# Designing a minibinder against an Armatimonas SRPBCC protein

The target is a ligand-binding SRPBCC domain-containing protein from Armatimonas, possibly just one domain of it. All structures and effects described here are a model's predictions, unverified by experiment.

Target sequence: MSSPIRRQYQLFIERPPEAVFAFVTELSNHARVCPDDQKETATGIAEQVGALVLFRGGPWGDITATVSEREEPRVFAIQQVEGPFASWTHRYKCSTYPNGTLLNEQFEYTLKGLAIAKERLPSTTKLWDDWVRYRQGETKRILERIGRIKGPGA

Starting design: HLTKEEIEENTRRLRELMQKLQDIMASGDDSEEAREEKEKLLVQMLDILEDMQDALEDGSDDDDDDNDEEVLSVIMYYASMAIQVILNL

Predicted complex (target, then binder):
Amino acid sequence: MSSPIRRQYQLFIERPPEAVFAFVTELSNHARVCPDDQKETATGIAEQVGALVLFRGGPWGDITATVSEREEPRVFAIQQVEGPFASWTHRYKCSTYPNGTLLNEQFEYTLKGLAIAKERLPSTTKLWDDWVRYRQGETKRILERIGRIKGPGA
Amino acid sequence: HLTKEEIEENTRRLRELMQKLQDIMASGDDSEEAREEKEKLLVQMLDILEDMQDALEDGSDDDDDDNDEEVLSVIMYYASMAIQVILNL
Repeated sequence: MSSPIRRQYQLFIERPPEAVFAFVTELSNHARVCPDDQKETATGIAEQVGALVLFRGGPWGDITATVSEREEPRVFAIQQVEGPFASWTHRYKCSTYPNGTLLNEQFEYTLKGLAIAKERLPSTTKLWDDWVRYRQGETKRILERIGRIKGPGA
Repeated sequence: HLTKEEIEENTRRLRELMQKLQDIMASGDDSEEAREEKEKLLVQMLDILEDMQDALEDGSDDDDDDNDEEVLSVIMYYASMAIQVILNL
């Protein structure tokens, strides 16, 4: 059994942590931040620990996950209950700064079968980096534009 | 479970990928492009092998053991070859 692999990605967003947290935990926003050629959809319930979230169409295949932590507006975490990993956790952390929020996303996972061999290839790290950084960049772009345009009051 | 036709098609795809990989390795090309192509071929091979392995594990309680033996043989051969190449990268 291999040791867990950890990957961490941070991006500063010039919005309050409440806005960042609300955006990243709204499942309908997940596909909006994916690249056009790889739209991963997220469906289910993100509001409470134990609820299920289904991810379809992502680079590693479909993941059924459960909400393992939710401490609004600071922490949201999910973990795989069925999917391509032996174990997999994705944890969002929103840290407050004077002019915004540092969004940290940590992935921690173990692999099974032949995926262990793929992990040795440099292209695997490139896939992770490209995937997560693109999504974080889109999250920042949307949140900083939305925050400057007053909504209709819905 | 995979059918005989699916096993044959996957084996053909694996053979083609291995041949392309071996051609690059025999060429002596050490460029970044050649390295990227080798990695692409290895990922494609491993994806096919993972799909074959998943088909074995998710199979019903059917009595298709002859196909299962063939699938295991293909997996063992090509996984060994791919892992050997990865370890020498």

The 89-residue binder rests its second and third helices against the target's stretch from Leu114 to Ser123. On helix 2, Glu39 hydrogen-bonds to the target's Ser123, Leu42 meets Leu121, and Leu46 and Leu49 cover Leu114. The binder's Asp47 and Glu50 form salt bridges with the target's Lys118. On helix 3, Ile86 lies against the target's Ala117, Arg120 and Leu121, and Leu87 against Arg120.

Each candidate carries substitutions in the binder and is compared with the reference, the best design so far.

## 1. Positions 42 and 46

Incorporating phenylalanine in place of Leu42 and lysine in place of Leu46 is predicted to reduce affinity. In the reference, Leu42 touches the target's Leu121, and Leu46 touches Leu114 and Lys118. The candidate has no reliable bound structure. The ring may be too bulky, or the new lysine unwelcome between a leucine and another positive charge.

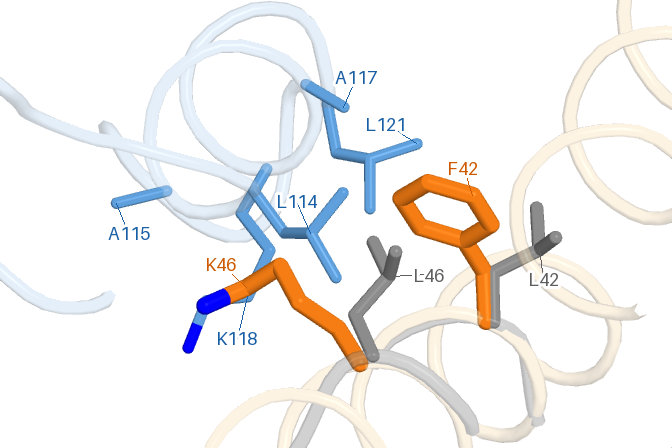
Phe42 and Lys46, overlaid on the earlier pose near the target's Leu114, Lys118 and Leu121, with old side chains gray, new ones orange and target residues blue. In every panel, a dashed line is a polar contact in that particular model; a bond that most other predictions lack is treated as absent in the text.

## 2. Positions 43 and 47

With tyrosine in place of Val43 and alanine in place of Asp47, the binder may well bind less avidly, the model predicts. Val43 only grazes the target's Leu121 and Ser123, while Asp47 pairs with Lys118. Alanine cannot make that salt bridge, a plausible cost, but the candidate's placement is too uncertain to tell.

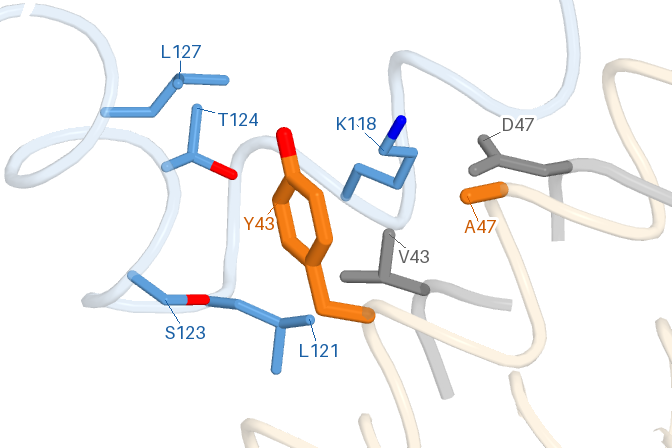
Tyr43 and Ala47 beside the target's Lys118, Leu121 and Ser123.

## 3. Positions 47 and 50

With phenylalanine in place of Asp47 and aspartate in place of Glu50, predicted binding is reduced. Both original acids pair with the target's Lys118, and Glu50 also contacts Leu114 and the Ala115 backbone. No trustworthy pose emerges. Phenylalanine removes a charge, and the shorter aspartate may not reach the partners of Glu50.

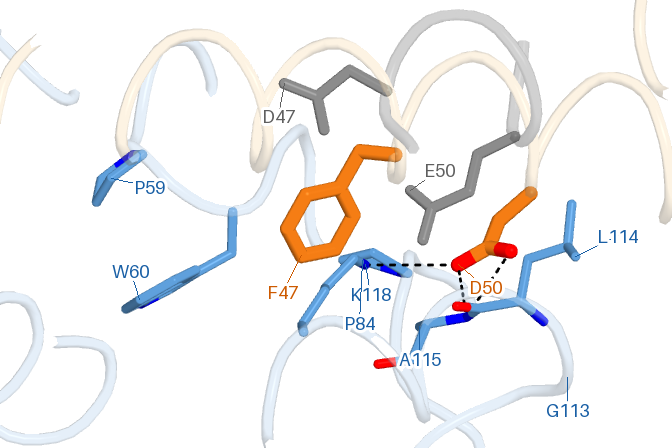
Phe47 and Asp50 with target residues including Leu114, Ala115 and Lys118.

## 4. Positions 39 and 43

Incorporating arginine in place of Glu39 and glutamate in place of Val43 is expected to lower affinity. Glu39 hydrogen-bonds to both the side chain and backbone of the target's Ser123, whereas Val43 is peripheral. The model cannot place this candidate confidently. Arginine is a hydrogen-bond donor, so it is probably a poor replacement for an acceptor.

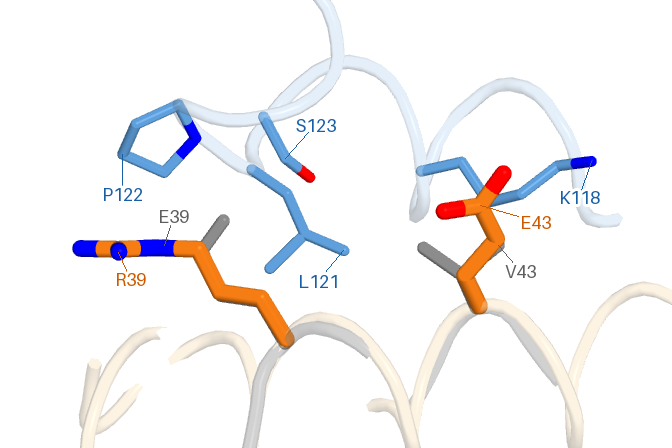
Arg39 and Glu43, overlaid on the earlier pose near the target's Leu121, Pro122 and Ser123.

## 5. Positions 39 and 50

With aspartate in place of Glu39 and methionine in place of Glu50, the binder is predicted to bind far more avidly. Asp39 keeps the hydrogen bonds to the target's Ser123 and the contact with Leu121, and now nestles against Ser123 instead of Pro122. Met50 gives up the Lys118 salt bridge and the Ala115 hydrogen bond, and lies against Leu114 and Ala115.

A shorter acid may hold the serine with less flexibility to lose, and methionine may suit the nonpolar patch better than a charge does. Their shares of the gain cannot be separated. This candidate becomes the reference.

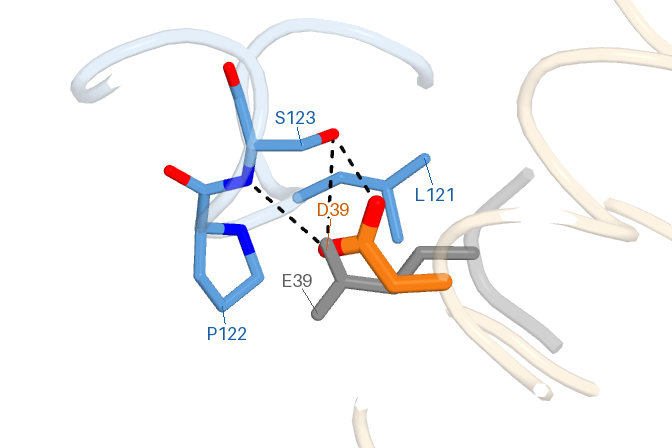
Aspartate in place of Glu39, beside the target's Leu121, Pro122 and Ser123.

## 6. Positions 24 and 33

With valine in place of Ile24 and alanine in place of Glu33, predicted binding is roughly maintained. Neither position, on helices 1 and 2 respectively, touches the target consistently before or after, so little change is unsurprising. The reference stays.

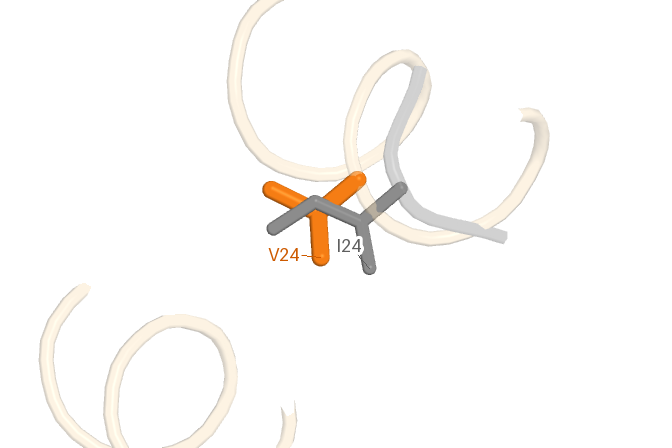
Valine in place of Ile24, with no target residue near enough to draw.

## 7. Positions 53 and 87

Incorporating glutamate in place of Gln53 and aspartate in place of Leu87 is predicted to boost affinity. Leu87 only brushes the target's Arg120 in the current reference, whereas Asp87 forms a salt bridge with it. Glu53 stays marginal, near the target's Gly113 and Leu114, and the binder's Asp39 slips off Leu121. The new charge pair is the likeliest explanation, though it is not tested alone. Both substitutions are carried forward.

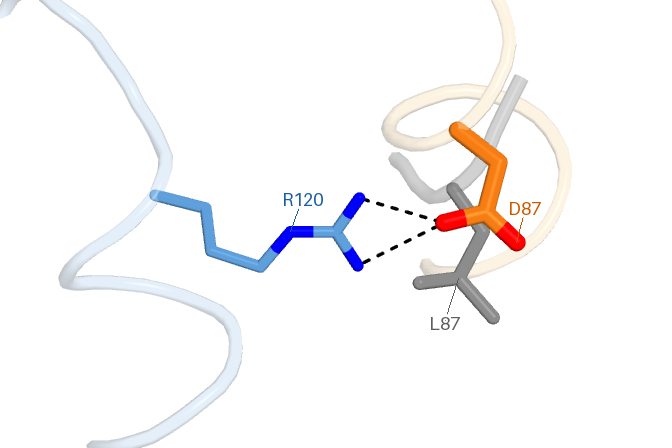
Aspartate in place of Leu87, beside the target's Arg120.

## 8. Positions 53 and 89

With methionine in place of Glu53 and arginine in place of Leu89, the binder may well bind much less avidly, according to the model. Yet Met53 and the binder's Leu46 gain contact with the target's Leu114, and the terminal Arg89 reaches Pro122, where leucine merely skimmed Leu121. These contacts do not explain the loss. Possibly the shift toward positive charge is unfavorable near the target's Lys118 and Arg120.

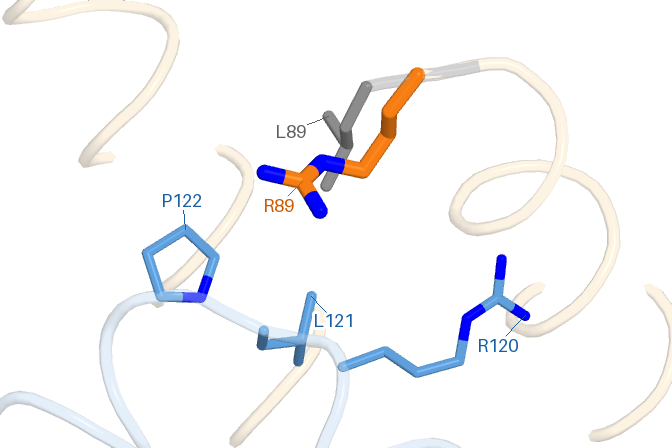
Arginine in place of Leu89, near the target's Arg120, Leu121 and Pro122.

## 9. Positions 42 and 47

With methionine in place of Leu42 and glutamine in place of Asp47, predicted binding is sharply reduced. Met42 still rests on the target's Leu121, but Gln47 offers Lys118 only a neutral hydrogen bond where aspartate made a salt bridge. Losing that charge probably matters, although the more flexible methionine may contribute.

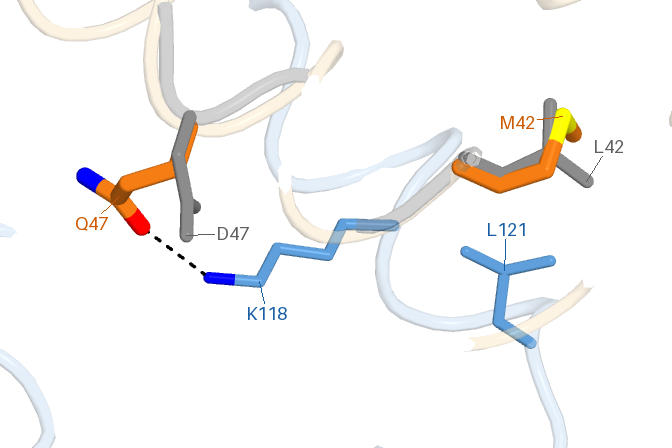
Met42 and Gln47 beside the target's Leu121 and Lys118.

## 10. Positions 39 and 87

Incorporating glutamine in place of Asp39 and tyrosine in place of Asp87 is expected to cut affinity severely. This removes the acids that hold the target's Ser123 and Arg120, one from each contacting helix. The model finds no convincing bound arrangement, and either substitution could be responsible.

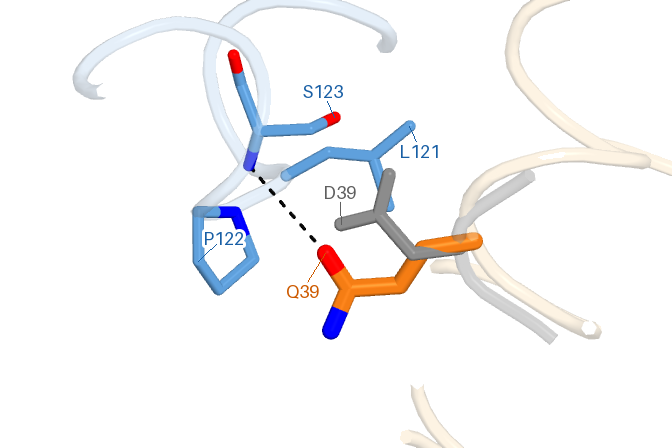
Glutamine in place of Asp39, near the target's Leu121, Pro122 and Ser123.

## 11. Positions 11 and 79

With valine in place of Thr11 and glycine in place of Ala79, the binder is predicted to bind more avidly. Position 11, on helix 1, has no lasting target contact in either form. On helix 3, Ala79 presses against the target's Leu114, which Gly79 hardly touches, while the binder's Leu46 and Glu53 gain contact with that leucine. Removing a methyl group may let Leu114 settle against helix 2, though an indirect effect of Val11 remains possible. This candidate is the new reference.

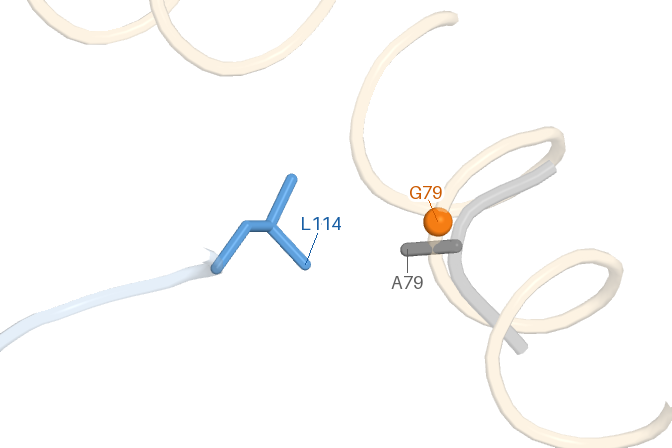
Glycine in place of Ala79, beside the target's Leu114.

## 12. Positions 19 and 58

With glycine in place of Gln19 and histidine in place of Asp58, modelled binding is essentially maintained. Position 19 stays clear of the target, and His58, unlike the aspartate, just reaches the target's Glu82. The binder's Met50 gains contact with Lys118, and Glu53 with Gly113 and the Leu114 backbone, to no clear benefit. Neither substitution is kept.

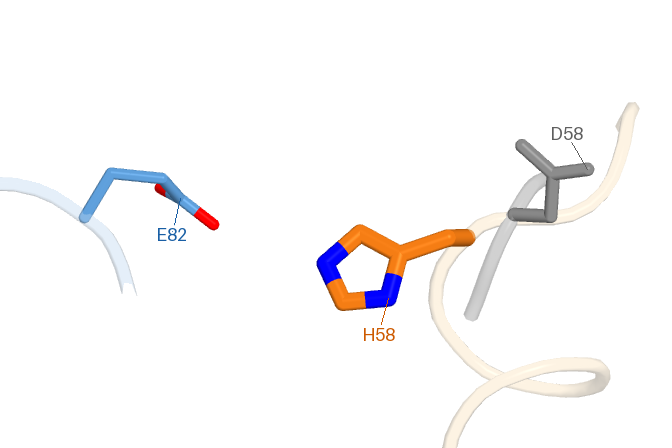
Histidine in place of Asp58, near the target's Glu82.

## 13. Positions 52 and 74

Incorporating phenylalanine in place of Met52 and alanine in place of Val74 is predicted to reduce affinity greatly, and the pose becomes unreliable. Neither original residue steadily touches the target, so interface contacts offer no explanation. Changing side-chain size on helices 2 and 3 may disturb the binder's own packing.

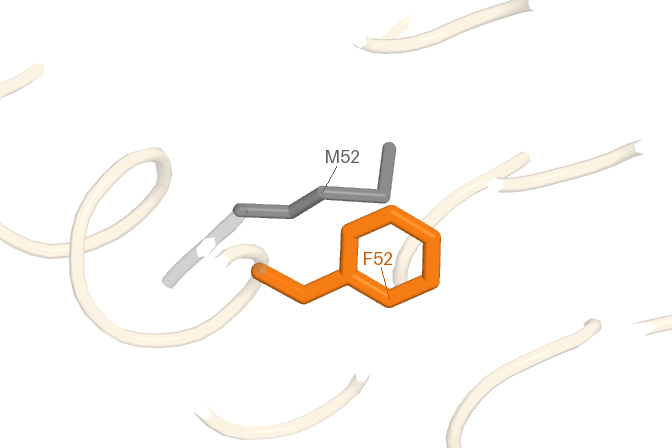
Phenylalanine in place of Met52, overlaid on the earlier pose, with no target residue close enough to show.

## 14. Positions 39 and 43

With methionine in place of Asp39 and isoleucine in place of Val43, the binder may well bind far less avidly, the model suggests. Asp39 hydrogen-bonds to the target's Ser123 and is again touching Leu121, whereas Met39 rests only on Pro122. Ile43 is as peripheral as valine. The lost hydrogen bonds are the probable cause, and a new one from the binder's Glu53 to the target's Leu114 backbone does not compensate.

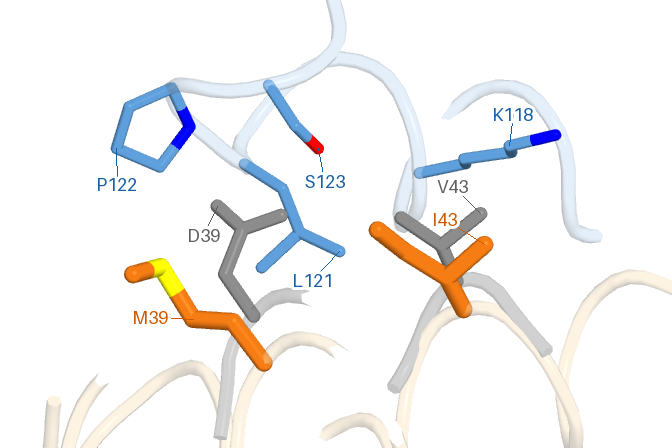
Met39 and Ile43 near the target's Lys118, Leu121, Pro122 and Ser123.

## 15. Positions 39 and 46

With asparagine in place of Asp39 and isoleucine in place of Leu46, predicted binding is greatly reduced. Asn39 still hydrogen-bonds to the side chain of the target's Ser123, but loses the backbone bond and the packing around it. Ile46 keeps contact with Lys118 but leaves Leu114, as does the binder's Glu53. Both substitutions look conservative, yet charge at one position and branching at the other may each matter.

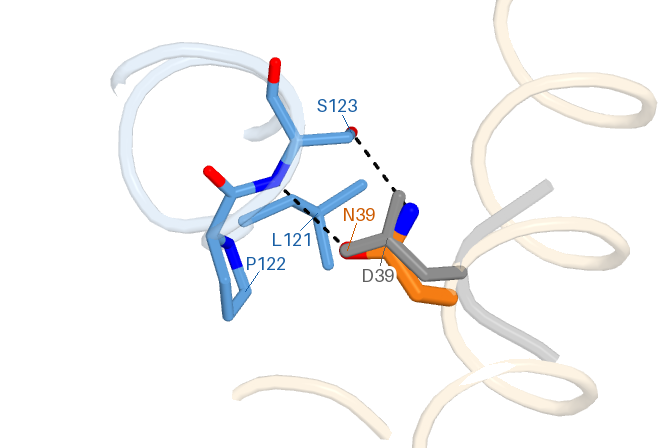
Asparagine in place of Asp39, beside the target's Leu121, Pro122 and Ser123.

## What the target wants from a binder

The best design is candidate 11, which carries Val11, Asp39, Met50, Glu53, Gly79 and Asp87. It has a confidently modelled interface and is predicted to bind far better than the starting design.

Final design: HLTKEEIEENVRRLRELMQKLQDIMASGDDSEEAREEKDKLLVQMLDILMDMEDALEDGSDDDDDDNDEEVLSVIMYYGSMAIQVIDNL

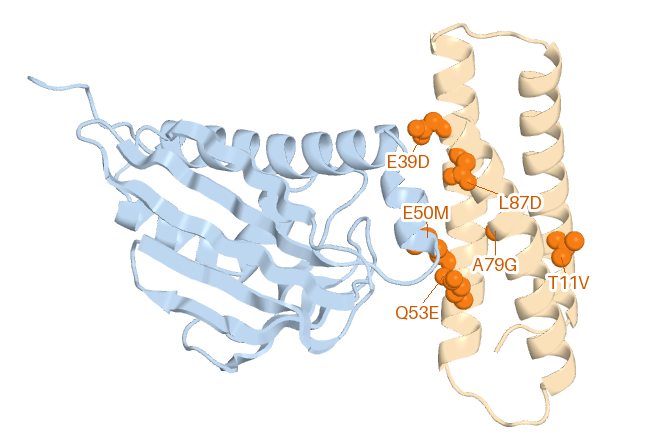
The final complex, with the target pale blue, the binder pale orange and side chains that differ from the start as orange spheres.

The predictions favor a nonpolar surface bordered by acids. The binder's Leu46, Leu49 and Met50 surround the target's Leu114, with Glu53 alongside and a minimal residue at 79. The binder's Leu42, Ile83 and Ile86 cover the target's Ala117 and Leu121. Among the acids, Asp39 accepts hydrogen bonds from the target's Ser123, Asp47 pairs with Lys118, and Asp87 with Arg120.

Because substitutions come in pairs, preferences at single positions remain inferences. The predictions argue against removing the negative charge at binder positions 39, 47 or 87, even when an amide stands in at 39 or 47. They also disfavor replacing Leu42 or Leu46, adding positive charge near the interface, and resizing Met52 and Val74, even though those two make no steady contact with the target.